# Side-chain chemistry at an antibody interface with RsfS

This site on the ribosomal silencing factor RsfS, from Chloroflexota, poses a problem of mixed chemistry. Aromatic and aliphatic side chains, which favor burial, lie among carboxylates, which are costly to strip of water without a polar partner. An antibody Fv must accommodate both. Every structure and binding effect described here is a computational prediction, not a measurement.

Target sequence: MLEHINNTTNNSASDAARLTLDVASEKNATDIILMDMRSVCSFTDYFVVATAESRRQMQALVDDIDDTLRKLGTKPNHIEGTTEGGWILLDYVDFIVHVFSPEERDNYQIERYWRNAPVIFKIQ

Starting Fv: VH: QVQLKESGPGLVAPSQSLSITCTVSGFSLTRYHINWVRQPPGKGLEWLGMISSRGDTSYNSALKSRLSISKDNSKSQVFLKMNSLHTDDTARYYCARLRIFALDYWGQGTTLTVSS VL: DIQMTQSPASLSASVGETVTITCRASGNIVRMLAWYQQKQGKSPQLLVYYSNRLMDGVPSRFSGSGSGTQYSLKINSLQPEDFGSYYCQHNSPQGFTFGGGTKLEIK

In silico complex, binder last:
Amino acid sequence: MLEHINNTTNNSASDAARLTLDVASEKNATDIILMDMRSVCSFTDYFVVATAESRRQMQALVDDIDDTLRKLGTKPNHIEGTTEGGWILLDYVDFIVHVFSPEERDNYQIERYWRNAPVIFKIQ
Amino acid sequence: QVQLKESGPGLVAPSQSLSITCTVSGFSLTRYHINWVRQPPGKGLEWLGMISSRGDTSYNSALKSRLSISKDNSKSQVFLKMNSLHTDDTARYYCARLRIFALDYWGQGTTLTVSS
Amino acid sequence: DIQMTQSPASLSASVGETVTITCRASGNIVRMLAWYQQKQGKSPQLLVYYSNRLMDGVPSRFSGSGSGTQYSLKINSLQPEDFGSYYCQHNSPQGFTFGGGTKLEIK
Repeated sequence: MLEHINNTTNNSASDAARLTLDVASEKNATDIILMDMRSVCSFTDYFVVATAESRRQMQALVDDIDDTLRKLGTKPNHIEGTTEGGWILLDYVDFIVHVFSPEERDNYQIERYWRNAPVIFKIQ
Repeated sequence: QVQLKESGPGLVAPSQSLSITCTVSGFSLTRYHINWVRQPPGKGLEWLGMISSRGDTSYNSALKSRLSISKDNSKSQVFLKMNSLHTDDTARYYCARLRIFALDYWGQGTTLTVSS
Repeated sequence: DIQMTQSPASLSASVGETVTITCRASGNIVRMLAWYQQKQGKSPQLLVYYSNRLMDGVPSRFSGSGSGTQYSLKINSLQPEDFGSYYCQHNSPQGFTFGGGTKLEIK
């Protein structure tokens, strides 16, 4: 976890996306990946994708990501979806976070659809 | 309140260039992506291109050589330029906001007629 | 590029009927599909995204479904305000593609 500091110097989309992976790992999410979207997508630079095993874990992870990034000056454009639907999306403009239930991760196959995007980092 | 509004020349001669302006309000162009879509009379929708919040562009491959999209964040304006107009370019032109991989808000559109 | 084939091109139905509009992709689009409604003389409006998720304010008589290459929009118990044109749209790495449209007319 990056040290908590009172400034806005953490403006890199890559740095914020990597911090998001750390938060997801600390909350025991699984199948966590960081995808570099810059060569395949013109509207965002990175996807962070993670699987949460329960509705409670999913909500806690989303809340912790939101809280952590807001403290560093990064707030989402939009948060979409519900724990009941098995998918929540946090849109930070320069990167997008997808939190899936296991069932919806398999159903959406987002990494297969974007398979030409390089995977920068993976945590099982 | 999210709004998008297109303004353009209305009538243009063939071989000339088109410039249409999309003026947005209720959101920042530094946080949202804007798409251009056209609709010829009595026909379907055709995606033209997009400019991202960061200014990156993407274009319909069939039209890419004739299209240019740019923006001015401080004026909340997005610009579509199209060169070498043909009568088949007669259409209603829309700008629309991208969110969640879909176009959630659309302008009213502006009609372009390409005629000699 | 992915091609989208939307059918039927036009459809006549009565108020109270149930209709289904289909959209077929030339390759697996993994539920990356949206549905739009366009009433005559108006701009398109987003109804459904991610294949089956309704936008806020869209009546529950609308439903989207499908996976892989085959997707559908179903409208139960048609109302007078439902007549107009419908478009599917796919978002791909190469850009956006619309289906050809379906004109839903009152019988």

Binder residues are marked HC (heavy chain) or LC (light chain) and numbered sequentially along each chain. Each variant is compared with the parent, the best design so far.

In the starting model, HC H33, M50, L98 and F101 gather around target F43. HC R54 pairs with target D45 and D94, and HC R99 with target E80, while the light chain covers target W87, Y108, Y113 and W114.

## HC R54T/S58R

With HC R54T/S58R, predicted binding is essentially unchanged from the parent. The short threonine in CDR-H2 gives up the salt bridges to target D45 and D94. The new arginine, replacing a serine that only grazes target S42, lies against S42 and C41 and hydrogen-bonds to the C41 backbone. Loss and gain may cancel, or both may be small. The parent is retained.

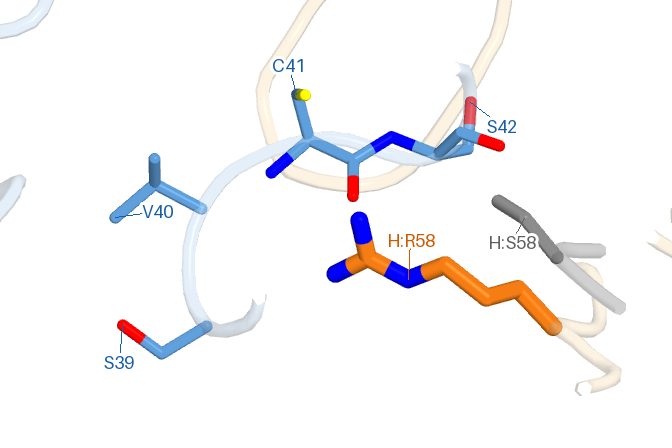
HC S58R near target V40, C41 and S42, with the old side chain gray, the new one orange and the target blue. Only one of the repeated predictions is pictured each time, with dashes for its possible hydrogen bonds; the text counts only contacts that most of the models share.

## HC R54H/F101R

Next to the parent, the HC R54H/F101R variant is predicted to bind worse. No reliable pose emerges, so only the old contacts are informative. Histidine lacks arginine's reach and dependable charge, while CDR-H3 puts a cation where phenylalanine meets target F43 and F47. Burying that charge is a plausible penalty, though the substitutions are not separated.

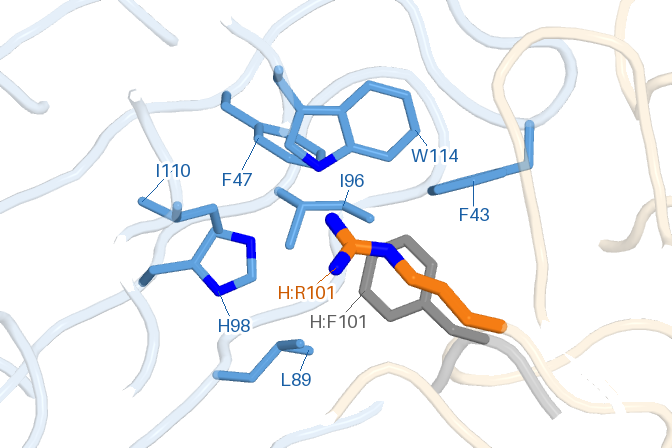
HC F101R with target F43, F47, L89 and I96.

## HC R31N/Y32L

Computed binding strength for HC R31N/Y32L seems lower than for the parent. Both original CDR-H1 residues rest against target N77, and the arginine also hydrogen-bonds to it. Shortening one and removing the other's ring may loosen this edge, but the variant's placement is too uncertain to tell.

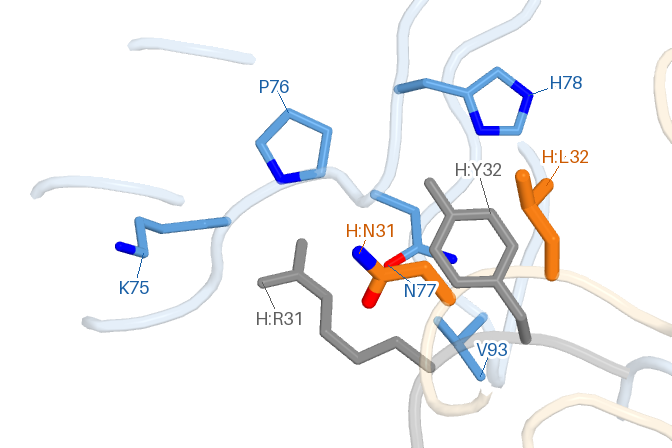
HC R31N/Y32L beside target K75, N77 and H78.

## HC R31K with LC R31N

HC R31K with LC R31N, set against the parent, is predicted to be about equivalent. The lysine leaves target N77 and its hydrogen bonds for contact with target V93. In CDR-L1, asparagine touches target Y108 as arginine does. Neither arginine appears essential, but the parent stays.

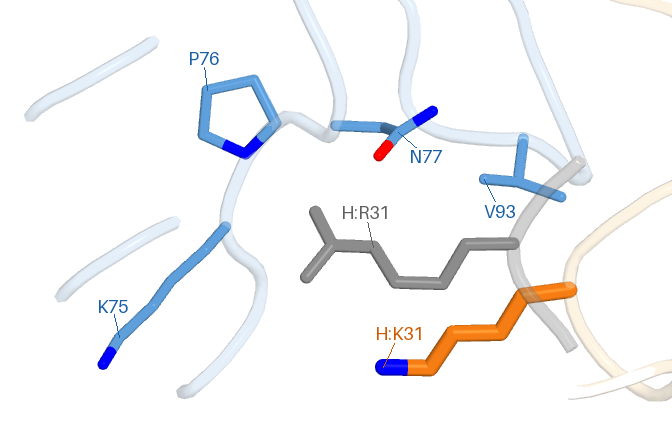
HC R31K among target K75, N77 and V93.

## HC S53F/R54Y

For HC S53F/R54Y, the prediction is weakened binding relative to the parent. Two rings replace a serine that skims target V93 and D94 and the arginine paired with target D45 and D94. Because an earlier variant tolerates losing that arginine, aromatic bulk beside the carboxylates is the likelier problem, although no dependable model confirms it.

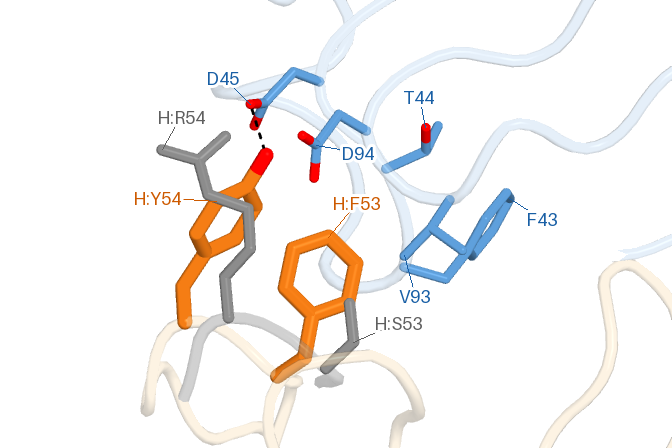
HC S53F/R54Y near target D45, V93 and D94.

## HC H33Y with LC I29F

Compared with the parent, HC H33Y with LC I29F is expected to bind less well. The histidine touches target F43 and hydrogen-bonds to its backbone, a geometry that the longer tyrosine may not reproduce. The isoleucine hardly reaches target Y113, so phenylalanine might instead disturb CDR-L1 itself. The pose is unresolved, and either could be responsible.

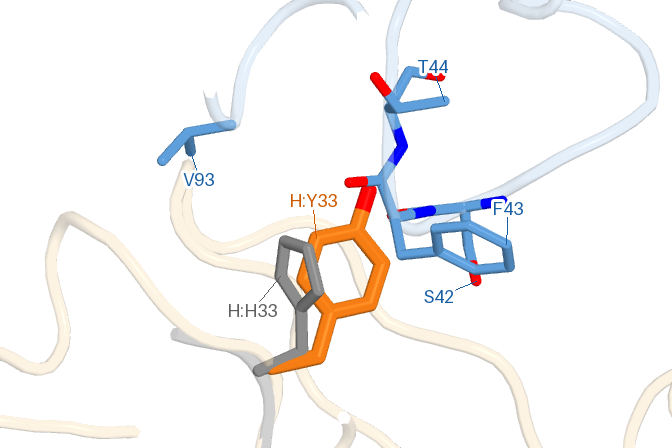
HC H33Y, laid onto the earlier design's pose, with target S42, F43 and T44.

## HC M50F with LC R53D

Modelled binding strength for HC M50F with LC R53D appears lower than the parent's. A rigid ring replaces the flexible methionine against target S42 and F43. In CDR-L2, a short anion replaces an arginine that lies against target W87 and hydrogen-bonds to the backbone of target G85. No trustworthy structure shows what the new residues do.

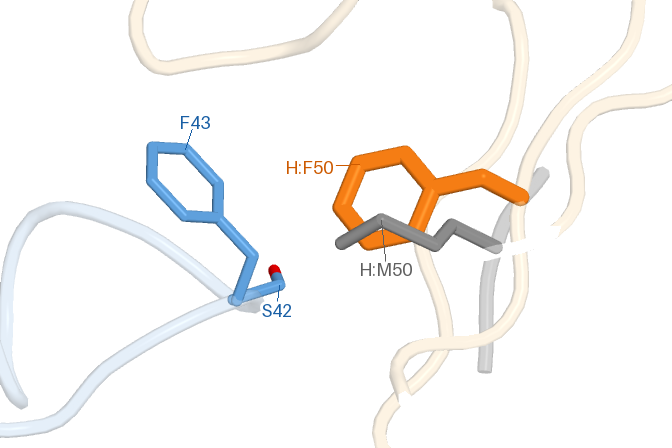
HC M50F beside target S42 and F43.

## HC M50F

HC M50F alone, versus the parent, is a predicted tie. Phenylalanine keeps the contact with target S42 but not F43, and methionine is retained. This tolerance implicates LC R53D, alone or in combination, in the preceding loss. Aspartate would be a poor partner for a tryptophan ring or a backbone carbonyl.

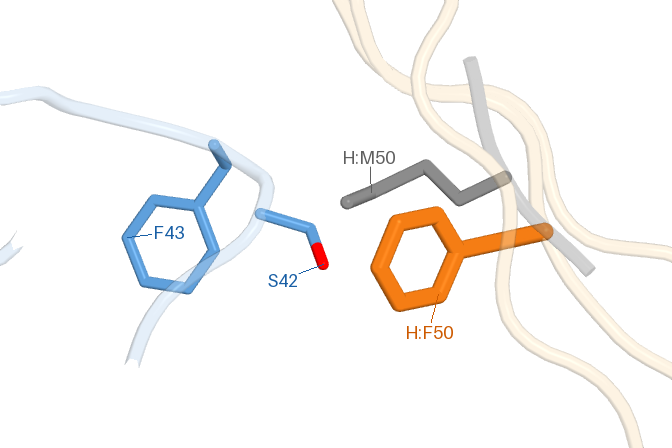
The single substitution HC M50F with target S42 and F43.

## HC R54T with LC R31S

HC R54T with LC R31S leaves predicted binding about where the parent has it. Threonine again forfeits the salt bridges to target D45 and D94, and serine still reaches target Y108. Without a new arginine to compensate, the result suggests that the HC R54 ion pairs contribute little net energy. The parent stands.

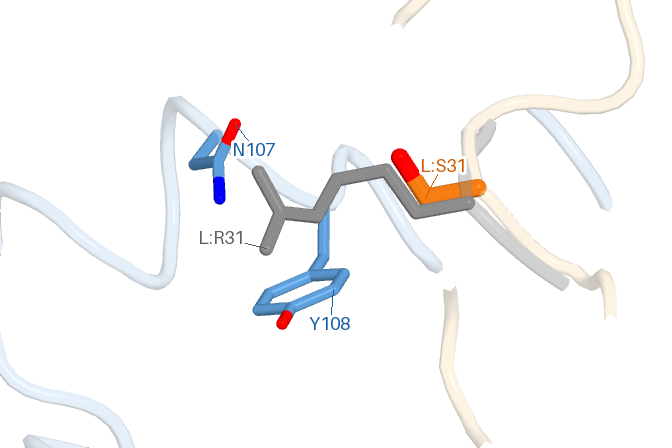
LC R31S near target N107 and Y108.

## HC S52R

Next to the parent, the HC S52R variant is predicted to bind far better. Serine only brushes target S42 and F43, whereas arginine extends along target F43 and T44 and forms salt bridges with D45 and D94. Elsewhere, HC Y32 gains a hydrogen bond to target H78, and LC N91 meets target F43.

The large gain belongs to this single substitution. Arginine probably suits the position because its aliphatic stem covers the aromatic surface while its charged tip reaches the acids, a combination that HC R54 does not offer. This variant becomes the parent.

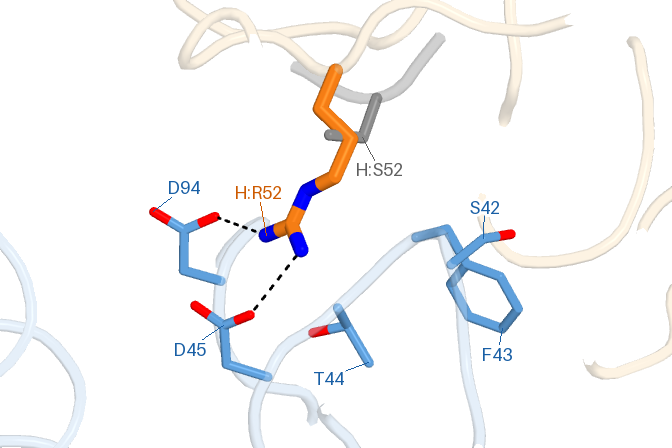
HC S52R with target F43, T44, D45 and D94.

## HC R52Q/F101Y

Predicted binding strength for HC R52Q/F101Y is far lower than for the new parent. Glutamine hydrogen-bonds to the backbone of target S42 but loses the arginine's packing and salt bridges. Tyrosine keeps target F43, loses F47 and hydrogen-bonds to target H98. Removing the arginine probably explains much of the drop, though the added hydroxyl may share the cost.

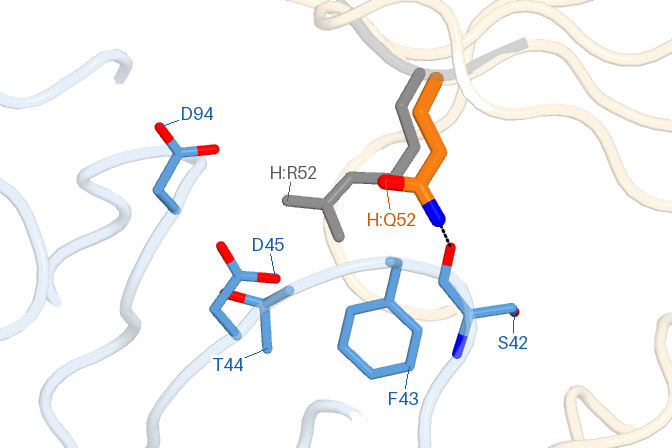
HC R52Q with target S42, F43, D45 and D94.

## HC I100V/A102Y

HC I100V/A102Y, against the parent, is computed to bind more strongly and is carried forward. Valine keeps contact with target L89 and D91 but withdraws from E80, whose hydrogen-bond partner switches from LC Y49 to LC Y50. LC M32 gains contact with target W87. Neither alanine nor tyrosine at HC 102 touches the target consistently. A subtle resettling of CDR-H3 is possible, but neither substitution can be credited alone.

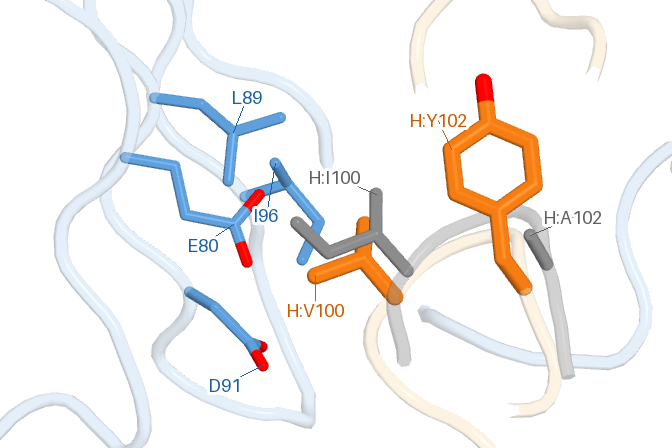
HC I100V/A102Y with target E80, L89 and D91.

## HC S58Y with LC S92G

With HC S58Y and LC S92G, predicted binding improves on the parent, and both are carried forward. Tyrosine turns a glancing contact with target S42 into real packing, while the CDR-L3 glycine remains marginal to target Y113 and W114. Broader coverage or greater backbone freedom might help; the paired test cannot distinguish them.

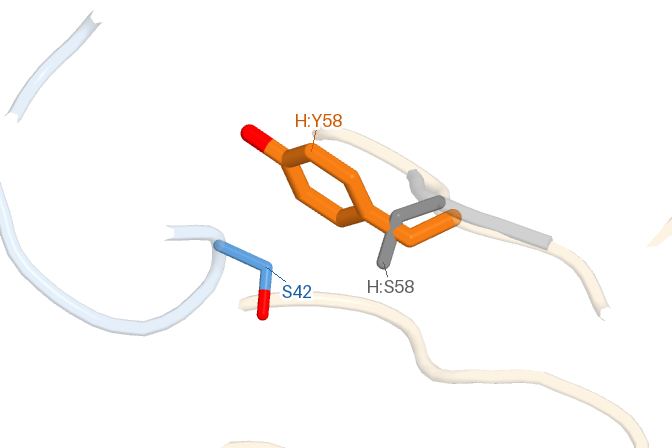
HC S58Y beside target S42.

## LC N91G

Relative to the parent, the LC N91G variant is expected to bind worse. Glycine abandons asparagine's contact with target F43. HC R52 and L98 also lose that ring, and LC M32 loses target W87. The asparagine therefore seems to support packing across both chains, and it is retained.

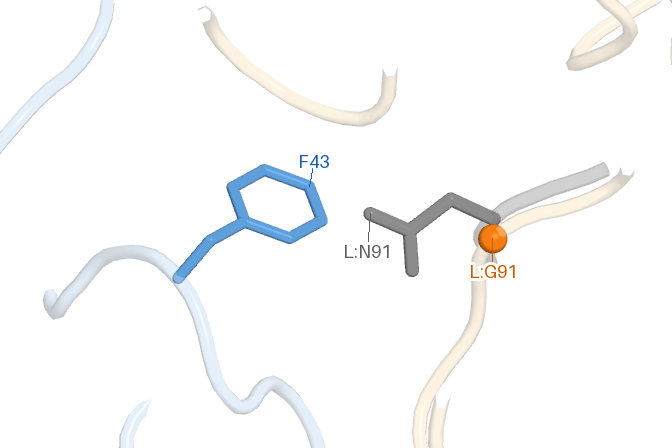
LC N91G next to target F43.

## LC M32L

Computed binding strength for LC M32L seems level with the parent. Methionine contacts target W87, and leucine adds Y108, Y113 and W114. The contacts do not explain why this wider hydrophobic coverage brings no gain, and methionine stays.

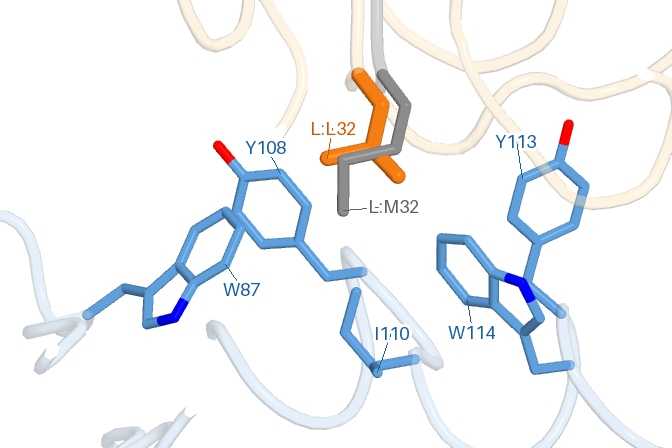
LC M32L among target W87, Y108, Y113 and W114.

## HC Y32D

HC Y32D, versus the parent, is predicted to be roughly equivalent. Aspartate trades tyrosine's packing against target N77 and H78, and its hydrogen bond to H78, for a hydrogen bond to N77. HC R99 loses its salt bridge to target E80, while LC Y50 gains contacts. This polar edge appears accommodating, and the parent is kept.

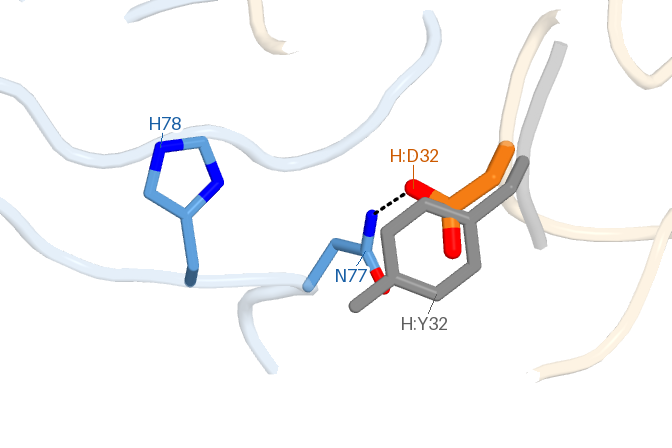
HC Y32D with target N77 and H78.

## What the site asks of a binder

The best design carries HC S52R/S58Y/I100V/A102Y and LC S92G. It is predicted to bind far better than the starting Fv, with a confidently modelled interface.

Final Fv: VH: QVQLKESGPGLVAPSQSLSITCTVSGFSLTRYHINWVRQPPGKGLEWLGMIRSRGDTYYNSALKSRLSISKDNSKSQVFLKMNSLHTDDTARYYCARLRVFYLDYWGQGTTLTVSS VL: DIQMTQSPASLSASVGETVTITCRASGNIVRMLAWYQQKQGKSPQLLVYYSNRLMDGVPSRFSGSGSGTQYSLKINSLQPEDFGSYYCQHNGPQGFTFGGGTKLEIK

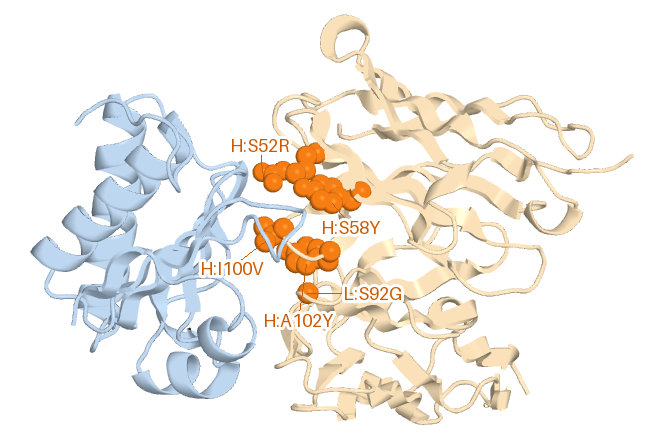
The final complex, with the target pale blue, the binder pale orange and side chains that differ from the start as orange spheres.

Above all, the predictions favor arginine at HC 52, covering target F43 and reaching D45 and D94. Around F43, they favor keeping HC H33, hydrophobic HC L98 and F101, and the side chain of LC N91. HC R99 and LC Y50 supply polar partners for target E80, while LC H90 and P93 meet target Y113. HC V100 with Y102, and HC Y58 with LC G92, are supported only as pairs.

HC 31, 32, 50 and 54 and LC 31 and 32 each tolerate some change without predicted gain. The predictions disfavor glycine at LC 91 and, less certainly, glutamine at HC 52, a cation at HC 101, an acid at LC 53 and paired aromatics at HC 53 and 54. On this surface, the placement of a charge appears to matter more than the mere presence of a salt bridge.